Side-chain substitutions in a minibinder against a Cohnella DUF4183 protein

The target was a DUF4183 domain-containing protein from Cohnella: MPVPVPLPEPTSFVAVTVEGGFGFPNISGTSYVTFYPGMTLRQALFATGRVQFGPNGFIVSVAGIPVGGPIGLTVRYNGRVIPQTLLDLPITPGSTITLSLFYF

The starting binder was a helical miniprotein of 78 residues: RSPKEIWALWDELYPFEFEYEDAKREPYRIIRRLDRLERRLGEGSRLGRLVERMKRPVLRELDRLDQFQNGIEDILAQ

A model of the two together, with the target as the first chain:
């Protein structure tokens, strides 16, 4: 009786989108990172190579644009705005994270 | 604290976060207008220094708004 070959687990991704809008017109784009169980938002953002974190764990630059002062950043997880203190929560496969830069 | 509890707490707090972030738009608009006026009057001139001093209370208001937002994030980090 032949032993069934298990199907490989599907590869899942996390989509990380940077939106520059009118204020930052040349930075928009989506990066796809390979999901693994236990992956956090921070780990997904770090894996893109487009996001830098400061010593306090907060994002200090996105796509080479420094964040702070008159430059704001909105983080969305699956369409929902979140504070950066939640970046260490685990995400689900197929999640979308959006980073929106804007001038106040 | 579980992720479900953290998400439920954020459901209660995010309207305040939005309100404080939105409140920063007008102060930054004022700062930009004062920056333009300071340049027209001459940075370092008597009138330019007066305009620079006019920016200080607006910058303090921005600091207060940042402190309120930090309070929300501190609550979530507990």
């Amino acid at each position: 009786m032949p032993v069934p070959v298990p199907l490989p687990e599907p590869t899942s991704f996390v989509a990380v989108t940077v939106e520059g809008g009118f204020g930052f017109p040349n930075i928009s784009g989506t990066s796809y990172v390979t999901f693994y169980p236990g992956m956090t938002l921070r780990q997904a953002l770090f894996a893109t190579g487009r996001v830098q974190f400061g010593p306090n764990g907060f994002i200090v630059s996105v796509a080479g644009i420094p964040v702070g002062g008159p430059i704001g950043l909105t983080v969305r997880y699956n369409g929902r705005v979140i504070p950066q203190t939640l970046l260490d929560l685990p995400i689900t496969p197929g999640s979308t994270i959006t980073l929106s830069l804007f001038y106040f | 604290r579980s992720p479900k509890e953290i998400w439920a707490l954020w459901d209660e707090l995010y309207p305040f976060e939005f309100e404080y972030e939105d409140a920063k738009r007008e102060p930054y608009r004022i700062i930009r207008r004062l920056d333009r006026l300071e340049r027209r009057l001459g940075e370092g001139s008597r009138l330019g220094r007066l305009v620079e001093r006019m920016k200080r209370p607006v910058l303090r208001e921005l600091d207060r708004l940042d402190q309120f937002q930090n309070g929300i994030e501190d609550i979530l980090a507990q």

The site lay mostly on target loops. One part ran from R80 through V81, I82, P83, T85 and L86 to L89, joined by Y77 and F58. The other comprised G69, P70 and the aromatic end of the chain, F102 to F104. All structures and binding effects described here were computed, and none was measured. Each mutant was compared with its parent, the best design up to that point.

The first mutant changed W to V at position 10 and D to E at position 11, in the binder's first helix. W10 had hydrogen-bonded to the backbone of target V81 and lain against V81, I82, P83 and L86, while D11 formed a salt bridge with target R80. The model indicated greatly impaired binding. No reliable pose emerged. Valine lacks the broad ring and hydrogen-bond donor of tryptophan, a plausible cause, although the longer acid may have contributed.

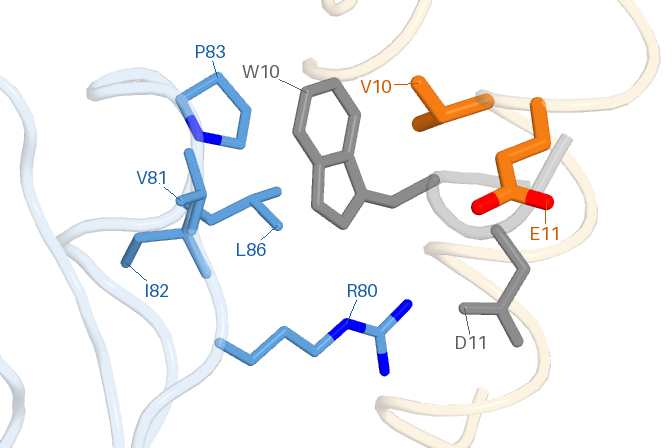
W to V at position 10 and D to E at position 11, overlaid on the parent's pose, with old side chains gray, new ones orange, and target R80, V81, I82, P83 and L86 blue. Each close-up shows one of several predicted models, with close polar atoms joined by dashes; the text counts only contacts that most of the models share.

Next came E to S at position 26, which had no stable target contact, and E to D at position 73, where the second helix touched target T85. Predicted binding was down against the parent. The mutant could not be placed with confidence, and neither substitution could be singled out.

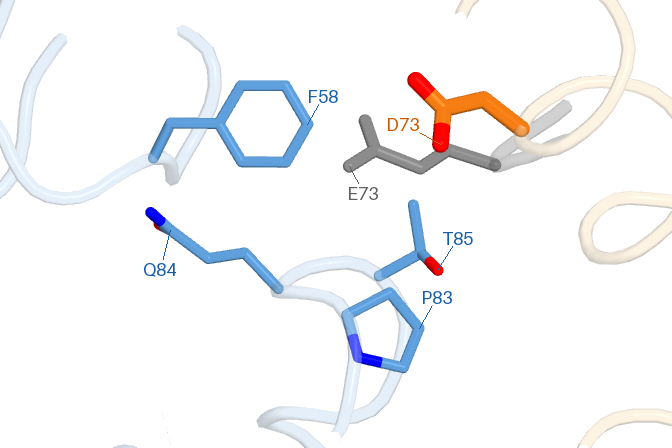
E to D at position 73, with target F58, P83, Q84 and T85.

I to F at position 6 replaced a side chain resting on target L86 and L89. Introducing it was predicted to lower binding sharply. The bound arrangement became uncertain, perhaps because a rigid ring was too bulky beside the two leucines.

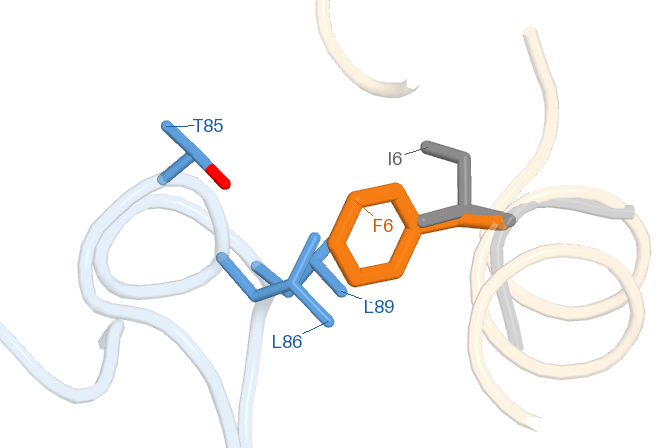
I to F at position 6, overlaid on the parent's pose, with target T85, L86 and L89.

P to L at position 3 was paired with R to L at position 25; the old residues touched target L89 and F102, respectively. The model returned essentially unaltered binding, and the parent was kept. Binder L3 still met L89, L25 shifted to target F104, and binder E73 reached target F58, apparently an even exchange.

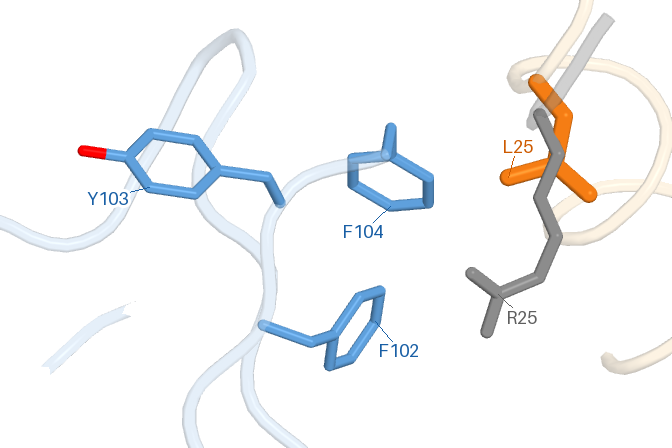
R to L at position 25, with target F102, Y103 and F104.

R to M at position 25 altered the same neighbor of target F102 alone. Computed binding was about level with the parent, which stayed. M25 lay against target F104, and binder E73 again met target F58. The arginine's charge thus seemed dispensable.

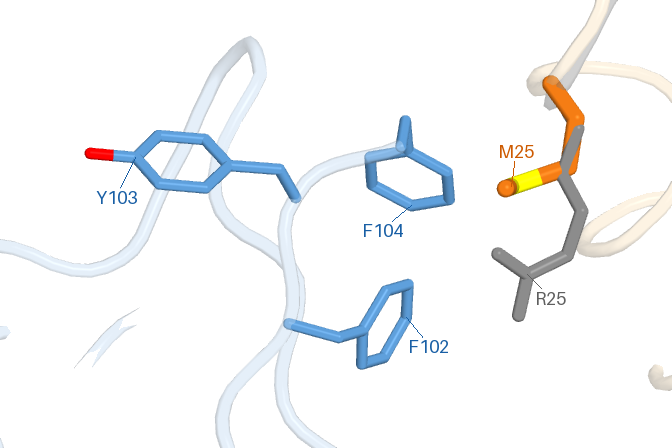
R to M at position 25, with target F102, Y103 and F104.

E to Y at position 17 changed a residue with no lasting target contact. This substitution was predicted to raise binding greatly, and the mutant became the parent. Y17 made no lasting contact either, but binder E73 gained hydrogen bonds to the backbone of target Q84 and T85. The effect may have been indirect, through the seating of the helices; the tyrosine's own contacts did not explain it.

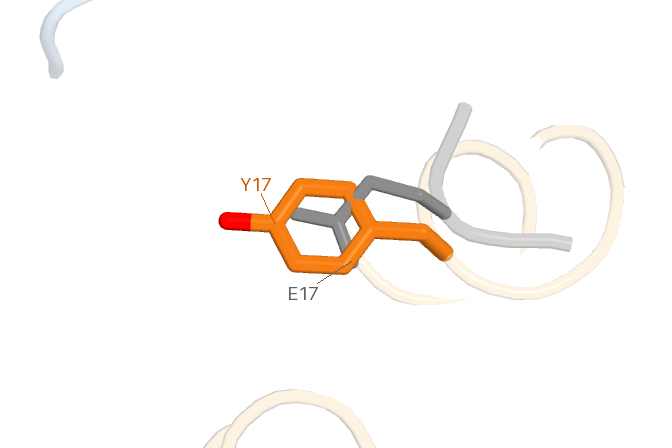
E to Y at position 17, with no target residue near enough to be drawn.

F to W at position 18 enlarged a ring that rested on target V81. The model reported impaired binding. W18 had no consistent hold on the target. Binder P3 and Y17 picked up target P90 and P83, but binder I6 lost target L86, and E73 lost its bond to target Q84. The larger ring probably fitted poorly and shifted the binder.

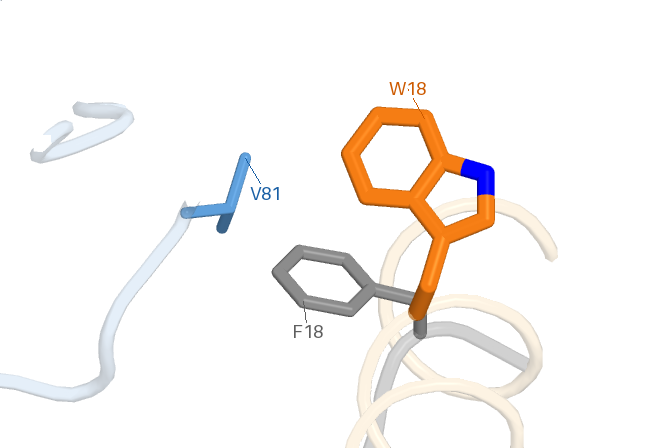
F to W at position 18, with target V81.

K to T at position 24 and L to A at position 76 shortened side chains lying on target F104 and P83, respectively. Predicted binding fell far below the parent's. No dependable pose was found, though either shorter residue might have failed to reach its partner.

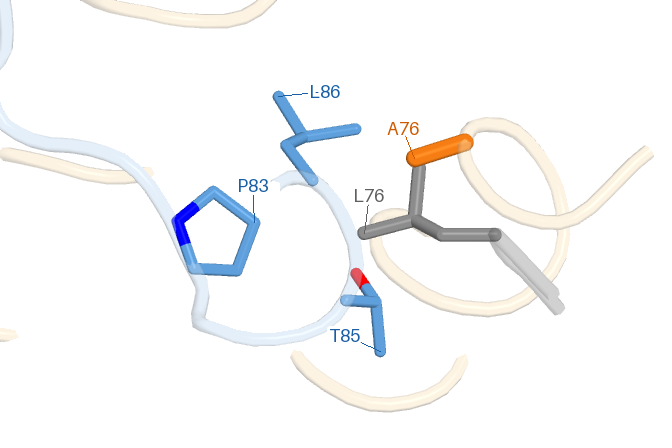
L to A at position 76, with target P83, T85 and L86.

I to L at position 6 came with Y to E at position 14. In this parent, I6 contacted target L86 and Y14 only grazed target V81. Introducing the pair was expected to raise binding, and both were carried forward. E14 formed a salt bridge with target R80, L6 just brushed target L89, and binder L76 gained target L86. A second acid beside the arginine was the likelier benefit, but it was not tested alone.

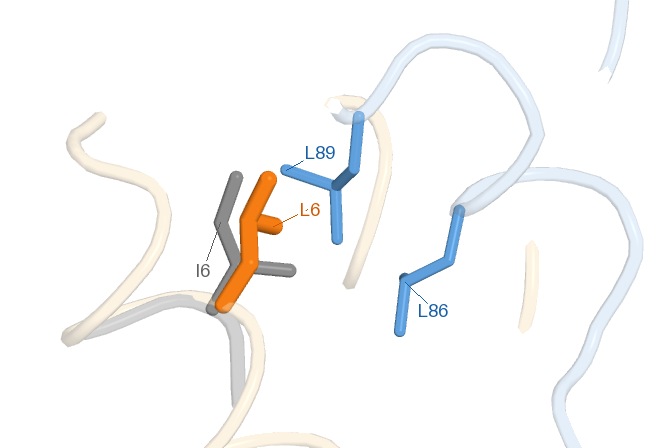
I to L at position 6, with target L86 and L89.

W to R at position 7 was combined with F to Y at position 18. W7 had spanned target Y77, R80, I82, L86 and L89, and F18 touched target V81. The model showed severely impaired binding. It settled on no trustworthy pose. Arginine would put a positive charge on a mostly nonpolar patch beside target R80, although the added hydroxyl at position 18 may also have cost something.

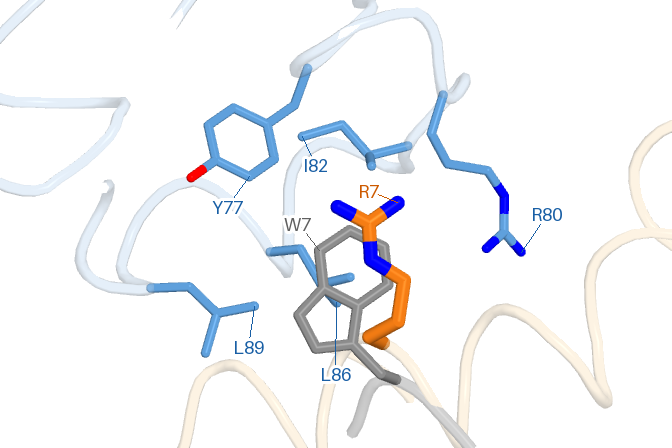
W to R at position 7, overlaid on the parent's pose, with target Y77, R80, I82, L86 and L89.

E to F at position 21 replaced an acid lying against target F104. Modelled binding was down relative to the parent. F21 touched both F102 and F104 of the target; binder L6 and W10 gained target L86 and V81, while binder L76 lost L86. The added contacts brought no advantage, and the cause of the decline was unclear.

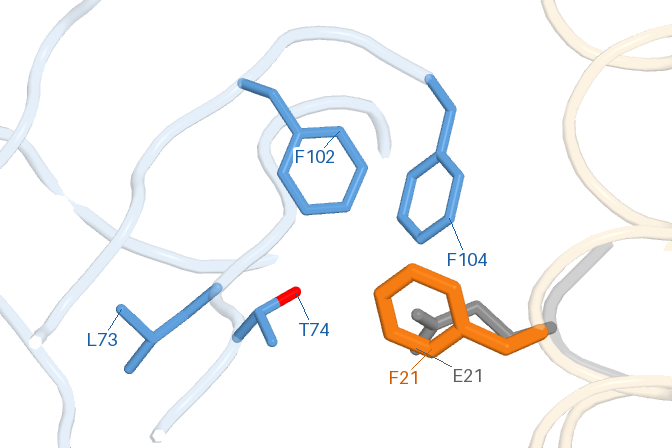
E to F at position 21, with target L73, T74, F102 and F104.

E to L at position 21 put a smaller nonpolar group in place of the same partner of target F104. It was predicted to leave binding about intact, and the parent was retained. L21 kept that contact, though binder E73 lost its bonds to the backbone of target Q84 and T85. Since leucine also removed the charge, phenylalanine had more likely suffered from its size or shape.

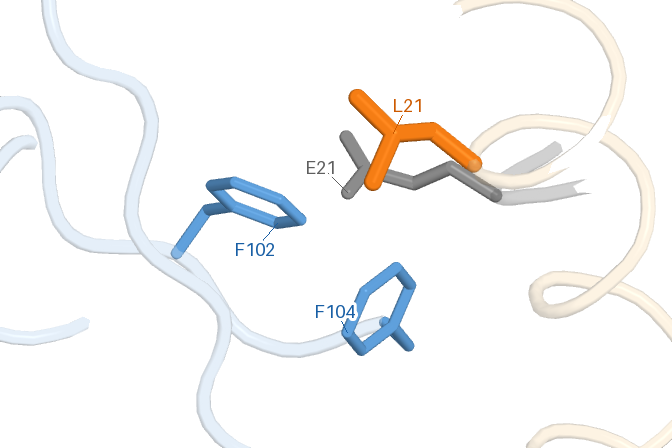
E to L at position 21, with target F102 and F104.

R to W at position 25 accompanied E to A at position 73. R25 had skimmed target F102, Y103 and F104, while E73 touched target F58 and hydrogen-bonded to Q84 and T85. The model gave much weaker binding. W25 lay against all three aromatic residues, but A73 kept only a nonpolar contact with T85, and binder L76 lost target L86. The stripped side chain at position 73 may have been responsible, though the tryptophan's bulk could not be excluded.

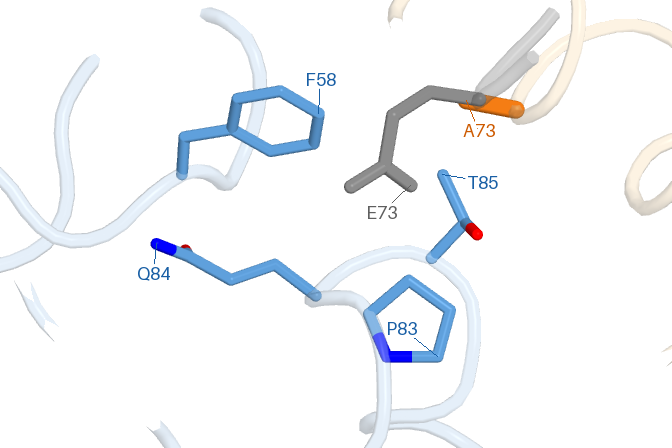
E to A at position 73, with target F58, P83, Q84 and T85.

Q to K at position 69, previously without a stable contact, was joined by E to D at position 73, shortening the acid that engaged target F58, Q84 and T85. Predicted binding was up, and this mutant became the parent. K69 lightly touched F58, and D73 rested on F58 and T85 without the former hydrogen bonds, so the contacts did not explain the gain. Aspartate here had earlier appeared in a poorer mutant, suggesting that the accompanying substitution or the background mattered.

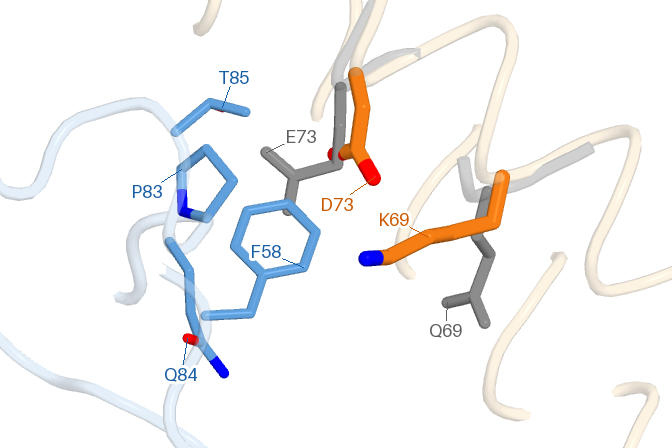
E to D at position 73 and Q to K at position 69, with target F58, P83, Q84 and T85.

K to F at position 24 and R to V at position 32 changed two partners of target F104: K24 lay against it, and R32 hydrogen-bonded to its backbone. Together they were predicted to lower binding markedly. F24 made no steady contact, and V32 met target P70 instead. Although some contacts formed elsewhere, binder W7, Y28 and L76 lost target L86, P70 and P83, respectively. Loosening the grip on the target's chain end may have shifted the whole interface.

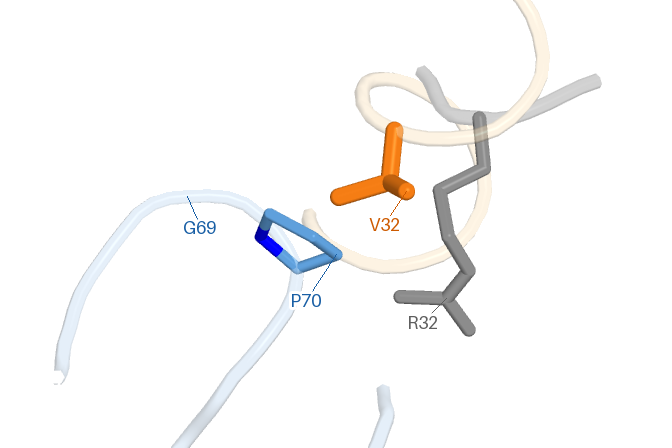
R to V at position 32, with the parent overlaid on the mutant's pose, beside target G69 and P70.

R to T at position 32 was tried with D to H at position 73, replacing the hydrogen-bond donor to target F104 and the acid on target F58 and T85. The model pointed to impaired binding. H73 preserved both contacts, whereas T32 had no stable partner, making the lost hydrogen bond a plausible but unproven cause.

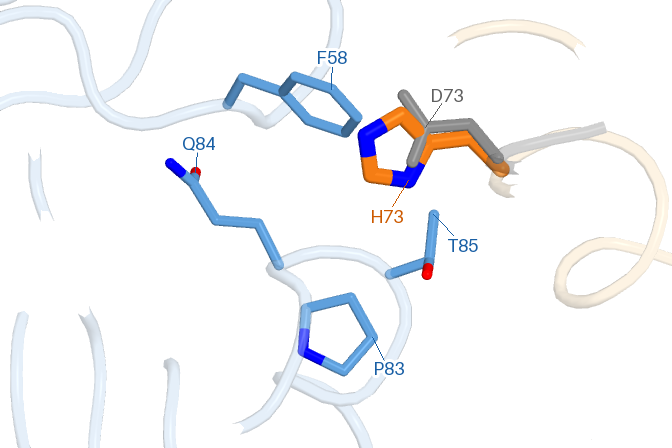
D to H at position 73, with target F58, P83, Q84 and T85.

K to L at position 24 and L to N at position 76 again altered the residues on target F104 and P83. Computed binding was far below the parent's. L24 still met F104, and binder A77 gained target T85, but N76 made only glancing contact with P83, T85 and L86. A polar amide was probably a poor replacement for leucine against the proline ring, although the lysine's loss may also have counted.

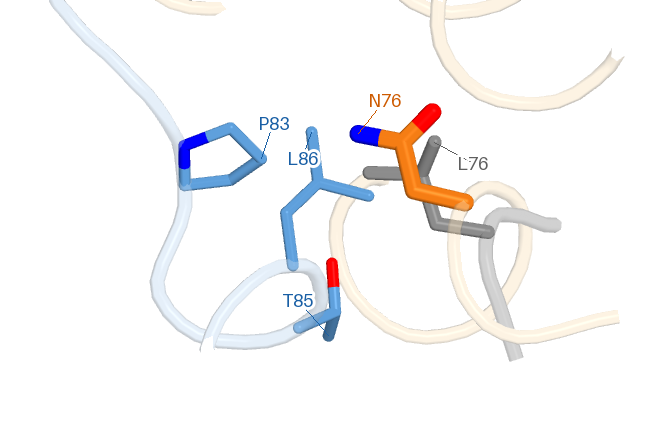
L to N at position 76, with target P83, T85 and L86.

The best design overall carried I to L at position 6, Y to E at position 14, E to Y at position 17, Q to K at position 69 and E to D at position 73. Its interface was confidently modelled, and its predicted binding ranked far above that of the start.

Its sequence was: RSPKELWALWDELEPFYFEYEDAKREPYRIIRRLDRLERRLGEGSRLGRLVERMKRPVLRELDRLDQFKNGIDDILAQ

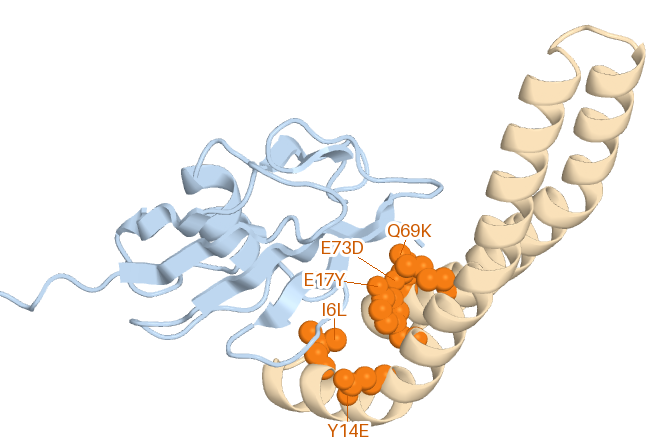
The final complex, with the target pale blue, the binder pale orange, and side chains differing from the start as orange spheres.

The predictions favored a binder that covered the target's nonpolar loop with tryptophans at positions 7 and 10, the latter also bonding to the backbone of target V81, and that met target R80 with acids at positions 11 and 14. They favored keeping binder F18 on target V81 and L76 on target P83, with binder K24, Y28 and R32 around target F104 and Y28 also bonding to target G69. Much of this rested on paired substitutions or, for Y28, on the modelled contacts alone. Tyrosine at position 17 was the one gain traced to a single substitution, and aspartate at position 73 was favored in company with lysine at position 69.

Leucine or methionine was tolerated at position 25, and leucine at position 21. The predictions disfavored added aromatic bulk at positions 6, 18 and 21, and mutants that replaced either interface tryptophan, shortened R32, or put a small or polar residue at position 76.